The target was ketohydroxyglutarate aldolase from Cyanophyceae, with the sequence: MSDEQVQHIIVTVDDRNISVIPSIVAALESAGMKVEQVLPVIGIVTGEVSQSKLEELKSVPGVASVEIDRQMRAI

The starting antibody Fv, numbered sequentially along each chain, was: VH: QVQLVQSGAEVKKPGSSVKVSCKASGYTFTSDLISWVRQAPGQGLEYLGIINPRYGNANYNEKFKGRVTITADKSTSTAYMELSSLRSEDTAVYYCARYGLGPRYGDVALDVWGQGTMVTVSS VL: DVVMTQSPLSLPVTLGQPASISCRSSQSLTFIGGFTYLYWFQQRPGQSPRRLIYEGSNRASGVPDRFSGSGSGTDFTLKISRVEAEDVGVYYCMQDTTQPITFGQGTKLEIK

A model of the two together, with the target as the first chain:
Amino acid sequence: MSDEQVQHIIVTVDDRNISVIPSIVAALESAGMKVEQVLPVIGIVTGEVSQSKLEELKSVPGVASVEIDRQMRAI
Amino acid sequence: QVQLVQSGAEVKKPGSSVKVSCKASGYTFTSDLISWVRQAPGQGLEYLGIINPRYGNANYNEKFKGRVTITADKSTSTAYMELSSLRSEDTAVYYCARYGLGPRYGDVALDVWGQGTMVTVSS
Amino acid sequence: DVVMTQSPLSLPVTLGQPASISCRSSQSLTFIGGFTYLYWFQQRPGQSPRRLIYEGSNRASGVPDRFSGSGSGTDFTLKISRVEAEDVGVYYCMQDTTQPITFGQGTKLEIK
């Protein structure tokens, strides 16, 4: 299985942790996420990650969910 | 041809409730958020709240918390805003707007708006 | 709440002349990492709002190049290089750095 398969993802931050989004973003980057957008008003961080790192992102403290975004290419 | 189409105008009495619908088409409904904004006659824009249709979780402007409920029905690609305990001050045009989550470009924030729904609250 | 203050609130302008609208926020809208949480909307008479500028200075798709946004921190400007008749309407700035999303009071642009 190749680690090079890249997924565009949407990370939802727990409501109680919106005030600490900068540190959560840093932790997501350390876990292998390439962050593209930070939307603090609703607690969402978007970007790309290799398929093999997806599960690690789910265990970052303050992360409520990690979802694959299937809207990102030419329709 | 992303499109948001809202339900028709409503006339309500004080103390009642109103529920406005917002039907989305031209994109994957669960991929972006839906926000609600109102505009009293001759006044500016006022944010009510936002919903993530994928999970149904919503966040509300604290000014309206307790009176506003925002929901989404994935099976019909439709969002709803319900405002209870209506007062004459709630007379306004109510808009739904997509809060885009696109990876880049202009697919962010309130990028697509519905046509608006006039709600008139009078005795 | 983040307070968004526009000036002027009323802007009569001669066709073909430039127009400039100021928006000030009660706290910085420029985030660490370079994200700018400032947007401009146009509402023509009887119509829904239409987004003109996102992230401070980026023109939305289909917006004529006579519209430009600039600024950083707490001070932002929308400029129209040559006002046309179709530009009549109310212009709003908006921030989405934190809940609740807030708008400026609006600037009514009219042809004199």

Structures and binding changes alike were computed rather than measured, reflecting a predictive model's assessment of each variant's interface.

The first variant, VH Leu101Gln, was predicted to bind more weakly than the starting design. It made a hydrophobic CDR-H3 side chain polar, but neither design was placed reliably on the target, so contacts could not explain the decline.

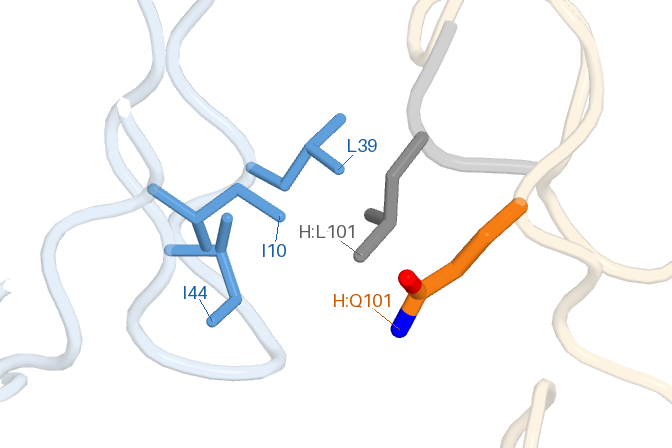
VH Leu101Gln near target Ile10, Leu39 and Ile44, with the old side chain gray, the new one orange and target residues blue. Here and below, any dashes link polar atoms that lie close in one sampled model; the discussion ignores those that don't recur across predictions.

Predicted binding was also weaker with VH Leu101Val and VL Gln99Leu. These shortened the CDR-H3 side chain and removed an amide from CDR-L3, and the binding geometry remained uncertain.

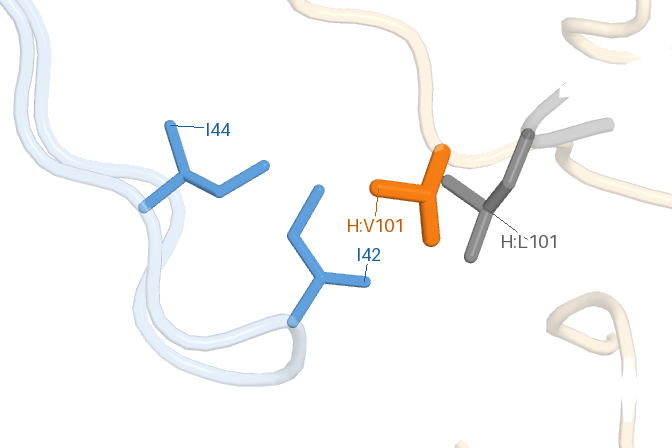
VH Leu101Val near target Ile42 and Ile44, with the old binder superimposed on the new pose.

VH Val108Leu left predicted binding about the same. The larger aliphatic residue in CDR-H3 brought no dependable pose to interpret.

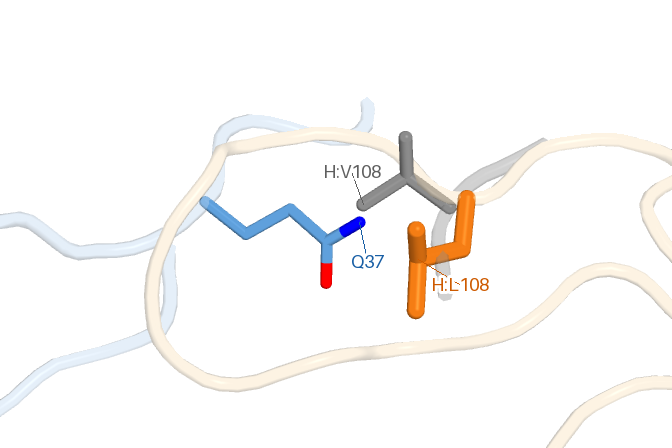
VH Val108Leu near target Gln37, with the old binder superimposed on the new pose.

Combining VH Leu101Ile with VL Gln99Gly made little difference to predicted binding. One substitution preserved hydrophobicity and the other removed a side chain. Placement was still unresolved, and the starting design remained the current lead.

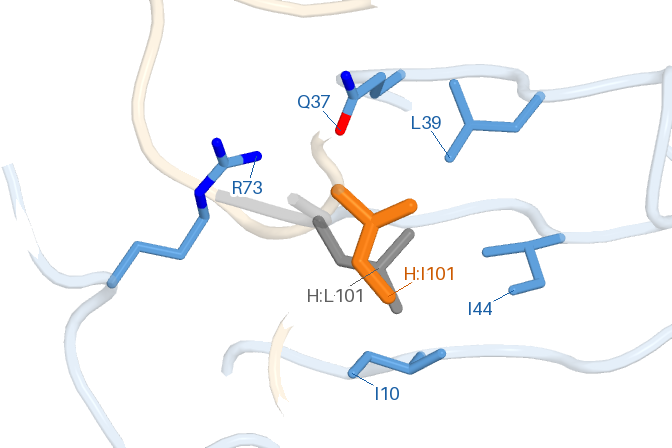
VH Leu101Ile among target Ile10, Gln37, Leu39, Ile44 and Arg73.

With VH Gly102Gln and VL Thr97Leu, the modelled interface improved, and a well-defined pose emerged. In CDR-H3, VH Gln102 hydrogen-bonded to target Asp69 and lay against target Gln71, while VL Leu97 in CDR-L3 only grazed target Pro40 and Val41. An amide plausibly suited that polar patch, although the two contributions were not separated. Both substitutions were carried forward.

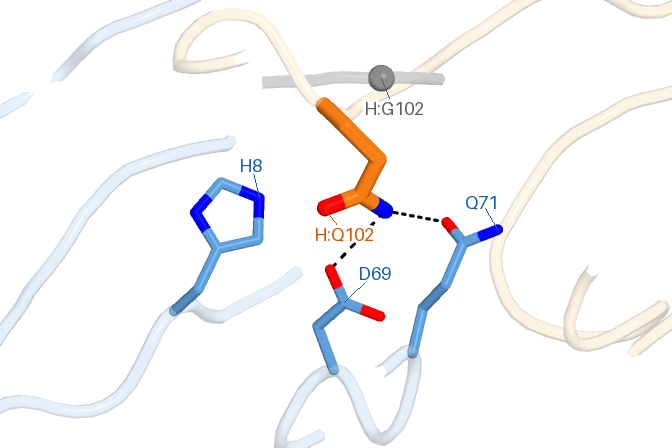
VH Gly102Gln beside target His8, Asp69 and Gln71.

VH Asn59Met, in CDR-H2, was predicted to boost binding greatly. The asparagine had made only glancing contact with target Val41 and Ile42, whereas methionine packed against Ile42. A longer, nonpolar side chain probably matched this hydrophobic loop better, outweighing the loss of a hydrogen bond from VH Arg104 to target His8. This variant became the current lead.

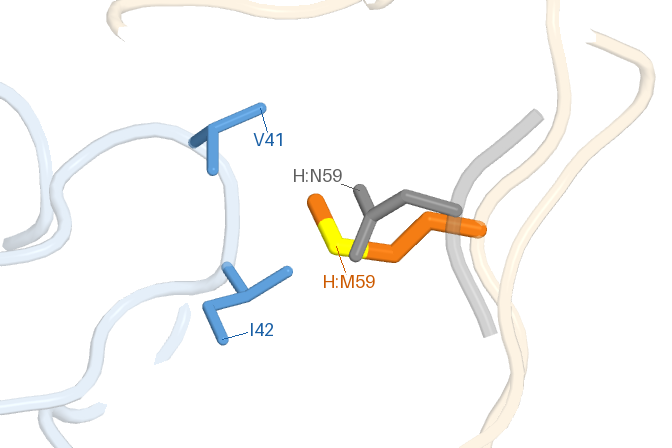
VH Asn59Met beside target Val41 and Ile42.

The pairing of VH Leu33Tyr and VL Phe31Ser left the modelled interface about as favorable as before. In CDR-H1, tyrosine rested on target Ile42 as leucine had. In CDR-L1, serine gave up the ring's contacts with target Ile21, Pro22, Val38 and Pro40, and several VH contacts also lapsed. New packing of VL Ile32 against target Pro40 may have compensated in part. Neither substitution was retained.

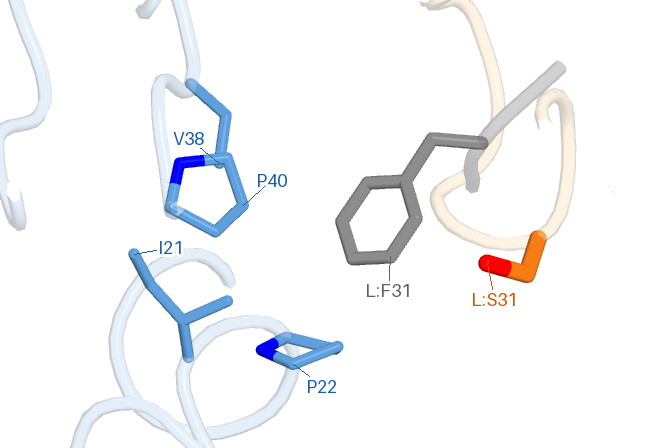
VL Phe31Ser near target Ile21, Pro22, Val38 and Pro40.

Predicted binding was far weaker with VL Phe31Asp and VL Gln99Leu, and the binder could no longer be placed reliably. In the current lead, VL Phe31 covered a hydrophobic patch, and VL Gln99 packed against target Val41 and hydrogen-bonded to its backbone. Since serine had been tolerated at VL position 31, losing the ring seemed an incomplete explanation. A charge facing nonpolar residues, leucine's inability to make the side-chain hydrogen bond, or both may have been responsible.

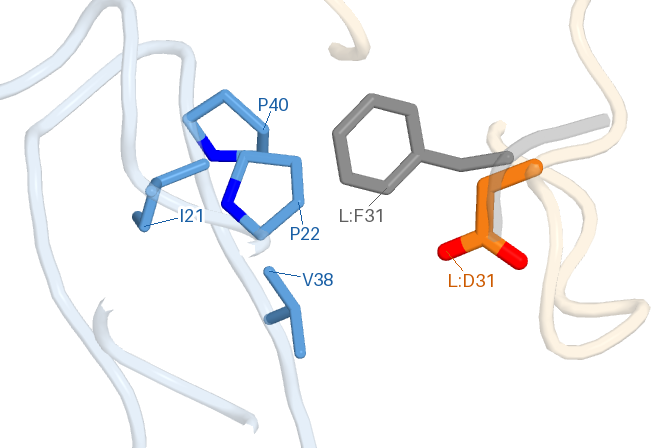
VL Phe31Asp near target Ile21, Pro22, Val38 and Pro40, with the variant superimposed on the earlier design's pose.

VH Tyr55Lys had no appreciable effect on predicted binding and was not kept. The CDR-H2 tyrosine had hydrogen-bonded to target Ser65 and Glu67. Lysine preserved the first bond, formed a salt bridge with Glu67 and touched target Thr12. These gains may have been offset in CDR-H3, where VH Arg104 lost its salt bridge to target Asp69 and VH Leu101 its contact with target Ile44.

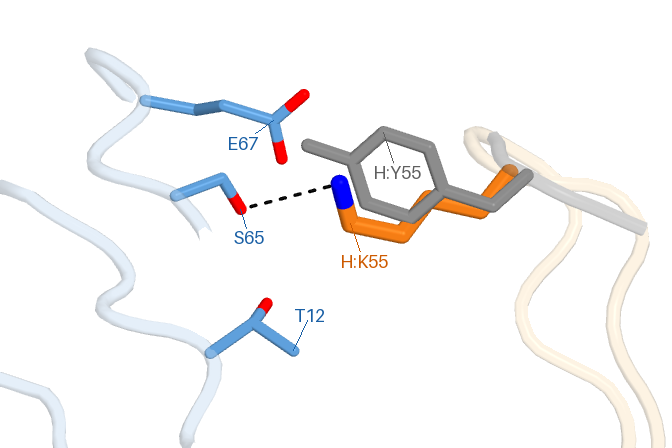
VH Tyr55Lys beside target Thr12, Ser65 and Glu67.

With VH Leu33Ala and VL Gln99Glu, the modelled interface deteriorated sharply. Alanine no longer reached target Ile42, and glutamate, lacking the amide's donor group, lost the bond to the backbone of target Val41. Hydrogen bonds to target Asp69 and Gln71 also disappeared, while others formed to target His8 and Gln37. A looser hold on the hydrophobic loop was a likely cause, though neither substitution could be singled out.

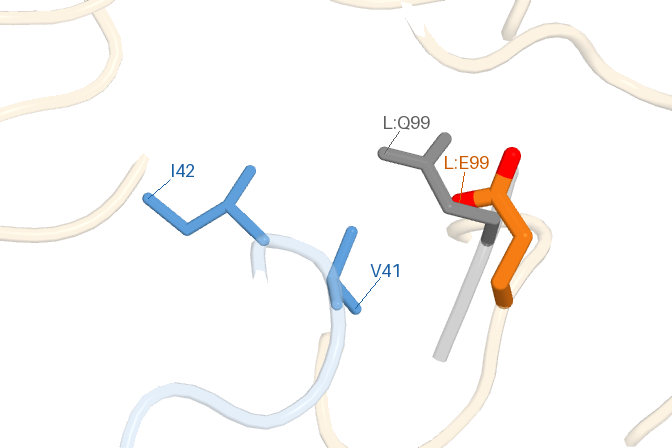
VL Gln99Glu beside target Val41 and Ile42.

The variant carrying VH Tyr55His and VL Gly33Leu was predicted to bind more tightly. Histidine kept the hydrogen bond to target Glu67 but not that to Ser65. In CDR-L1, where glycine had made no persistent contact, leucine packed against target Glu29 and Val35. Elsewhere, VH Met59 reached target Arg16, VL Phe31 reached target Ile18, and VH Gln102 hydrogen-bonded to target Gln71, although some other VH contacts were lost. The added nonpolar surface may have helped, but its effect was not isolated. Both substitutions entered the current lead.

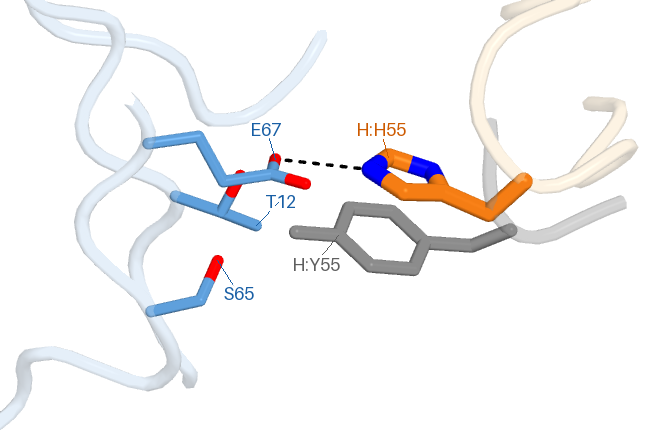
VH Tyr55His beside target Thr12, Ser65 and Glu67.

Predicted binding was essentially unchanged by VL Tyr37Lys with VL Thr98Ser. In CDR-L1, lysine maintained tyrosine's hydrogen bond to the backbone of target Val38 but lost the ring's packing against Val38 and Pro40. In CDR-L3, serine relinquished target Ile18 and merely brushed Val41. VH contacts shifted away from target Ile42 and Arg16 toward Thr12, Leu39 and Glu67. The current lead stood.

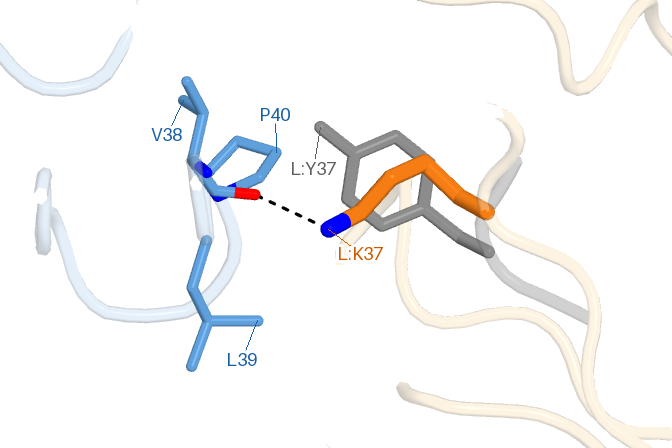
VL Tyr37Lys beside target Val38, Leu39 and Pro40.

VL Tyr37Phe was predicted to diminish binding. The ring still lay against target Val38 and Pro40, but without the hydroxyl it could not bond to the Val38 backbone. VH contacts with target Ile42 and Arg16 were lost here too, as in the lysine variant. The comparison suggested that a hydrogen-bond donor mattered more at this position than an aromatic ring.

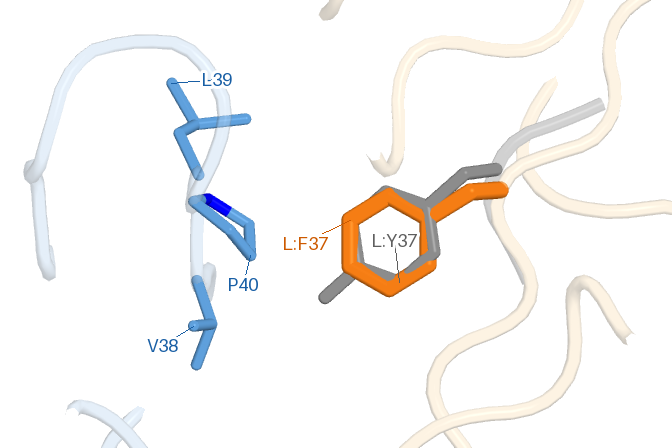
VL Tyr37Phe beside target Val38, Leu39 and Pro40.

VH Ser31Arg, in CDR-H1, neither improved nor impaired the modelled interface noticeably and was set aside. Arginine exchanged serine's hydrogen bond to target Asp69 for bonds to the backbone of target Arg70 and Gln71. Meanwhile, VH Gln102 lost its bonds to target Asp69 and Gln71, which may have cancelled any benefit.

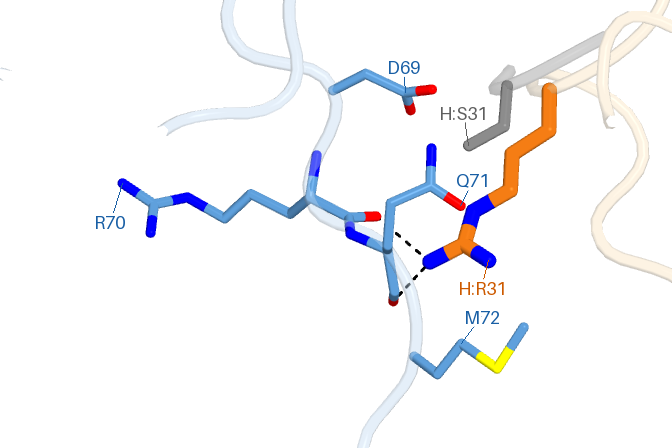
VH Ser31Arg beside target Asp69, Arg70, Gln71 and Met72.

A variant with VH Ser31Thr and VH Asp107Leu was predicted to bind about as tightly as the current lead, and did not replace it. Threonine stayed against target Gln71 but lost the bond to Asp69, while leucine removed a CDR-H3 salt bridge to target Arg73. VH Gln102 also lost contact with target Gln71. The contacts did not explain why these losses cost so little.

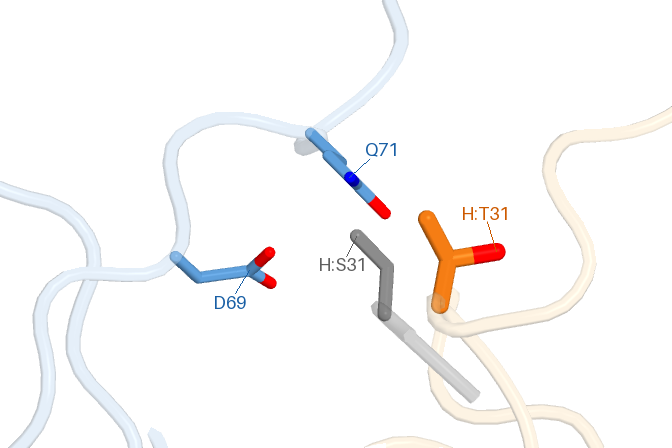
VH Ser31Thr beside target Asp69 and Gln71.

The best design overall combined VH Asn59Met, Tyr55His and Gly102Gln with VL Gly33Leu and Thr97Leu. It had a confidently modelled interface and was predicted to bind far more tightly than the starting design. Its sequence was: VH: QVQLVQSGAEVKKPGSSVKVSCKASGYTFTSDLISWVRQAPGQGLEYLGIINPRHGNAMYNEKFKGRVTITADKSTSTAYMELSSLRSEDTAVYYCARYGLQPRYGDVALDVWGQGTMVTVSS VL: DVVMTQSPLSLPVTLGQPASISCRSSQSLTFILGFTYLYWFQQRPGQSPRRLIYEGSNRASGVPDRFSGSGSGTDFTLKISRVEAEDVGVYYCMQDLTQPITFGQGTKLEIK

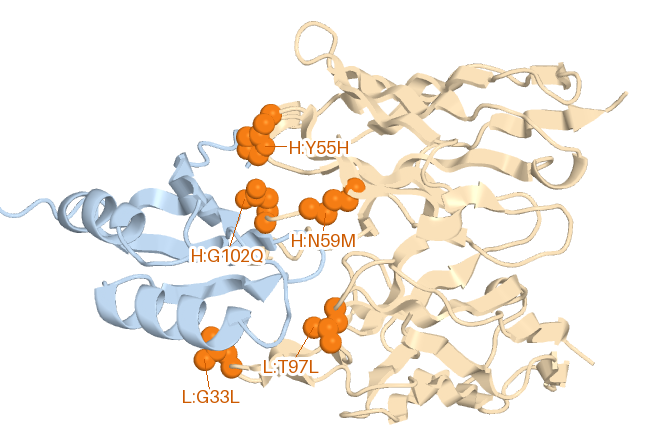
The whole final complex, with the target pale blue, the binder pale orange and side chains that differ from the start as orange spheres.

Taken together, the predictions favored nonpolar coverage of the target's Pro40 to Ile42 loop and the neighboring helix and strand. Methionine at VH position 59 had the clearest individual support, joining VH Leu33, Ile50 and Tyr99 around target Ile42. VL Phe31, Ile32, Leu33, Phe35 and Leu97 extended this coverage. Within it, the predictions favored donors able to reach the target backbone, namely VL Tyr37 for target Val38 and, less directly tested, VL Gln99 for target Val41. At the polar edge, VH His55 and Gln102 supplied hydrogen bonds to target Glu67, Asp69 and Gln71, and added positive charge brought no net gain. The predictions argued against removing the donor at VL position 37 and, less certainly, against glutamine at VH position 101. On the evidence of paired substitutions only, they also disfavored acidic residues at VL positions 31 and 99, leucine at VL position 99, and truncation of VH Leu33 to alanine.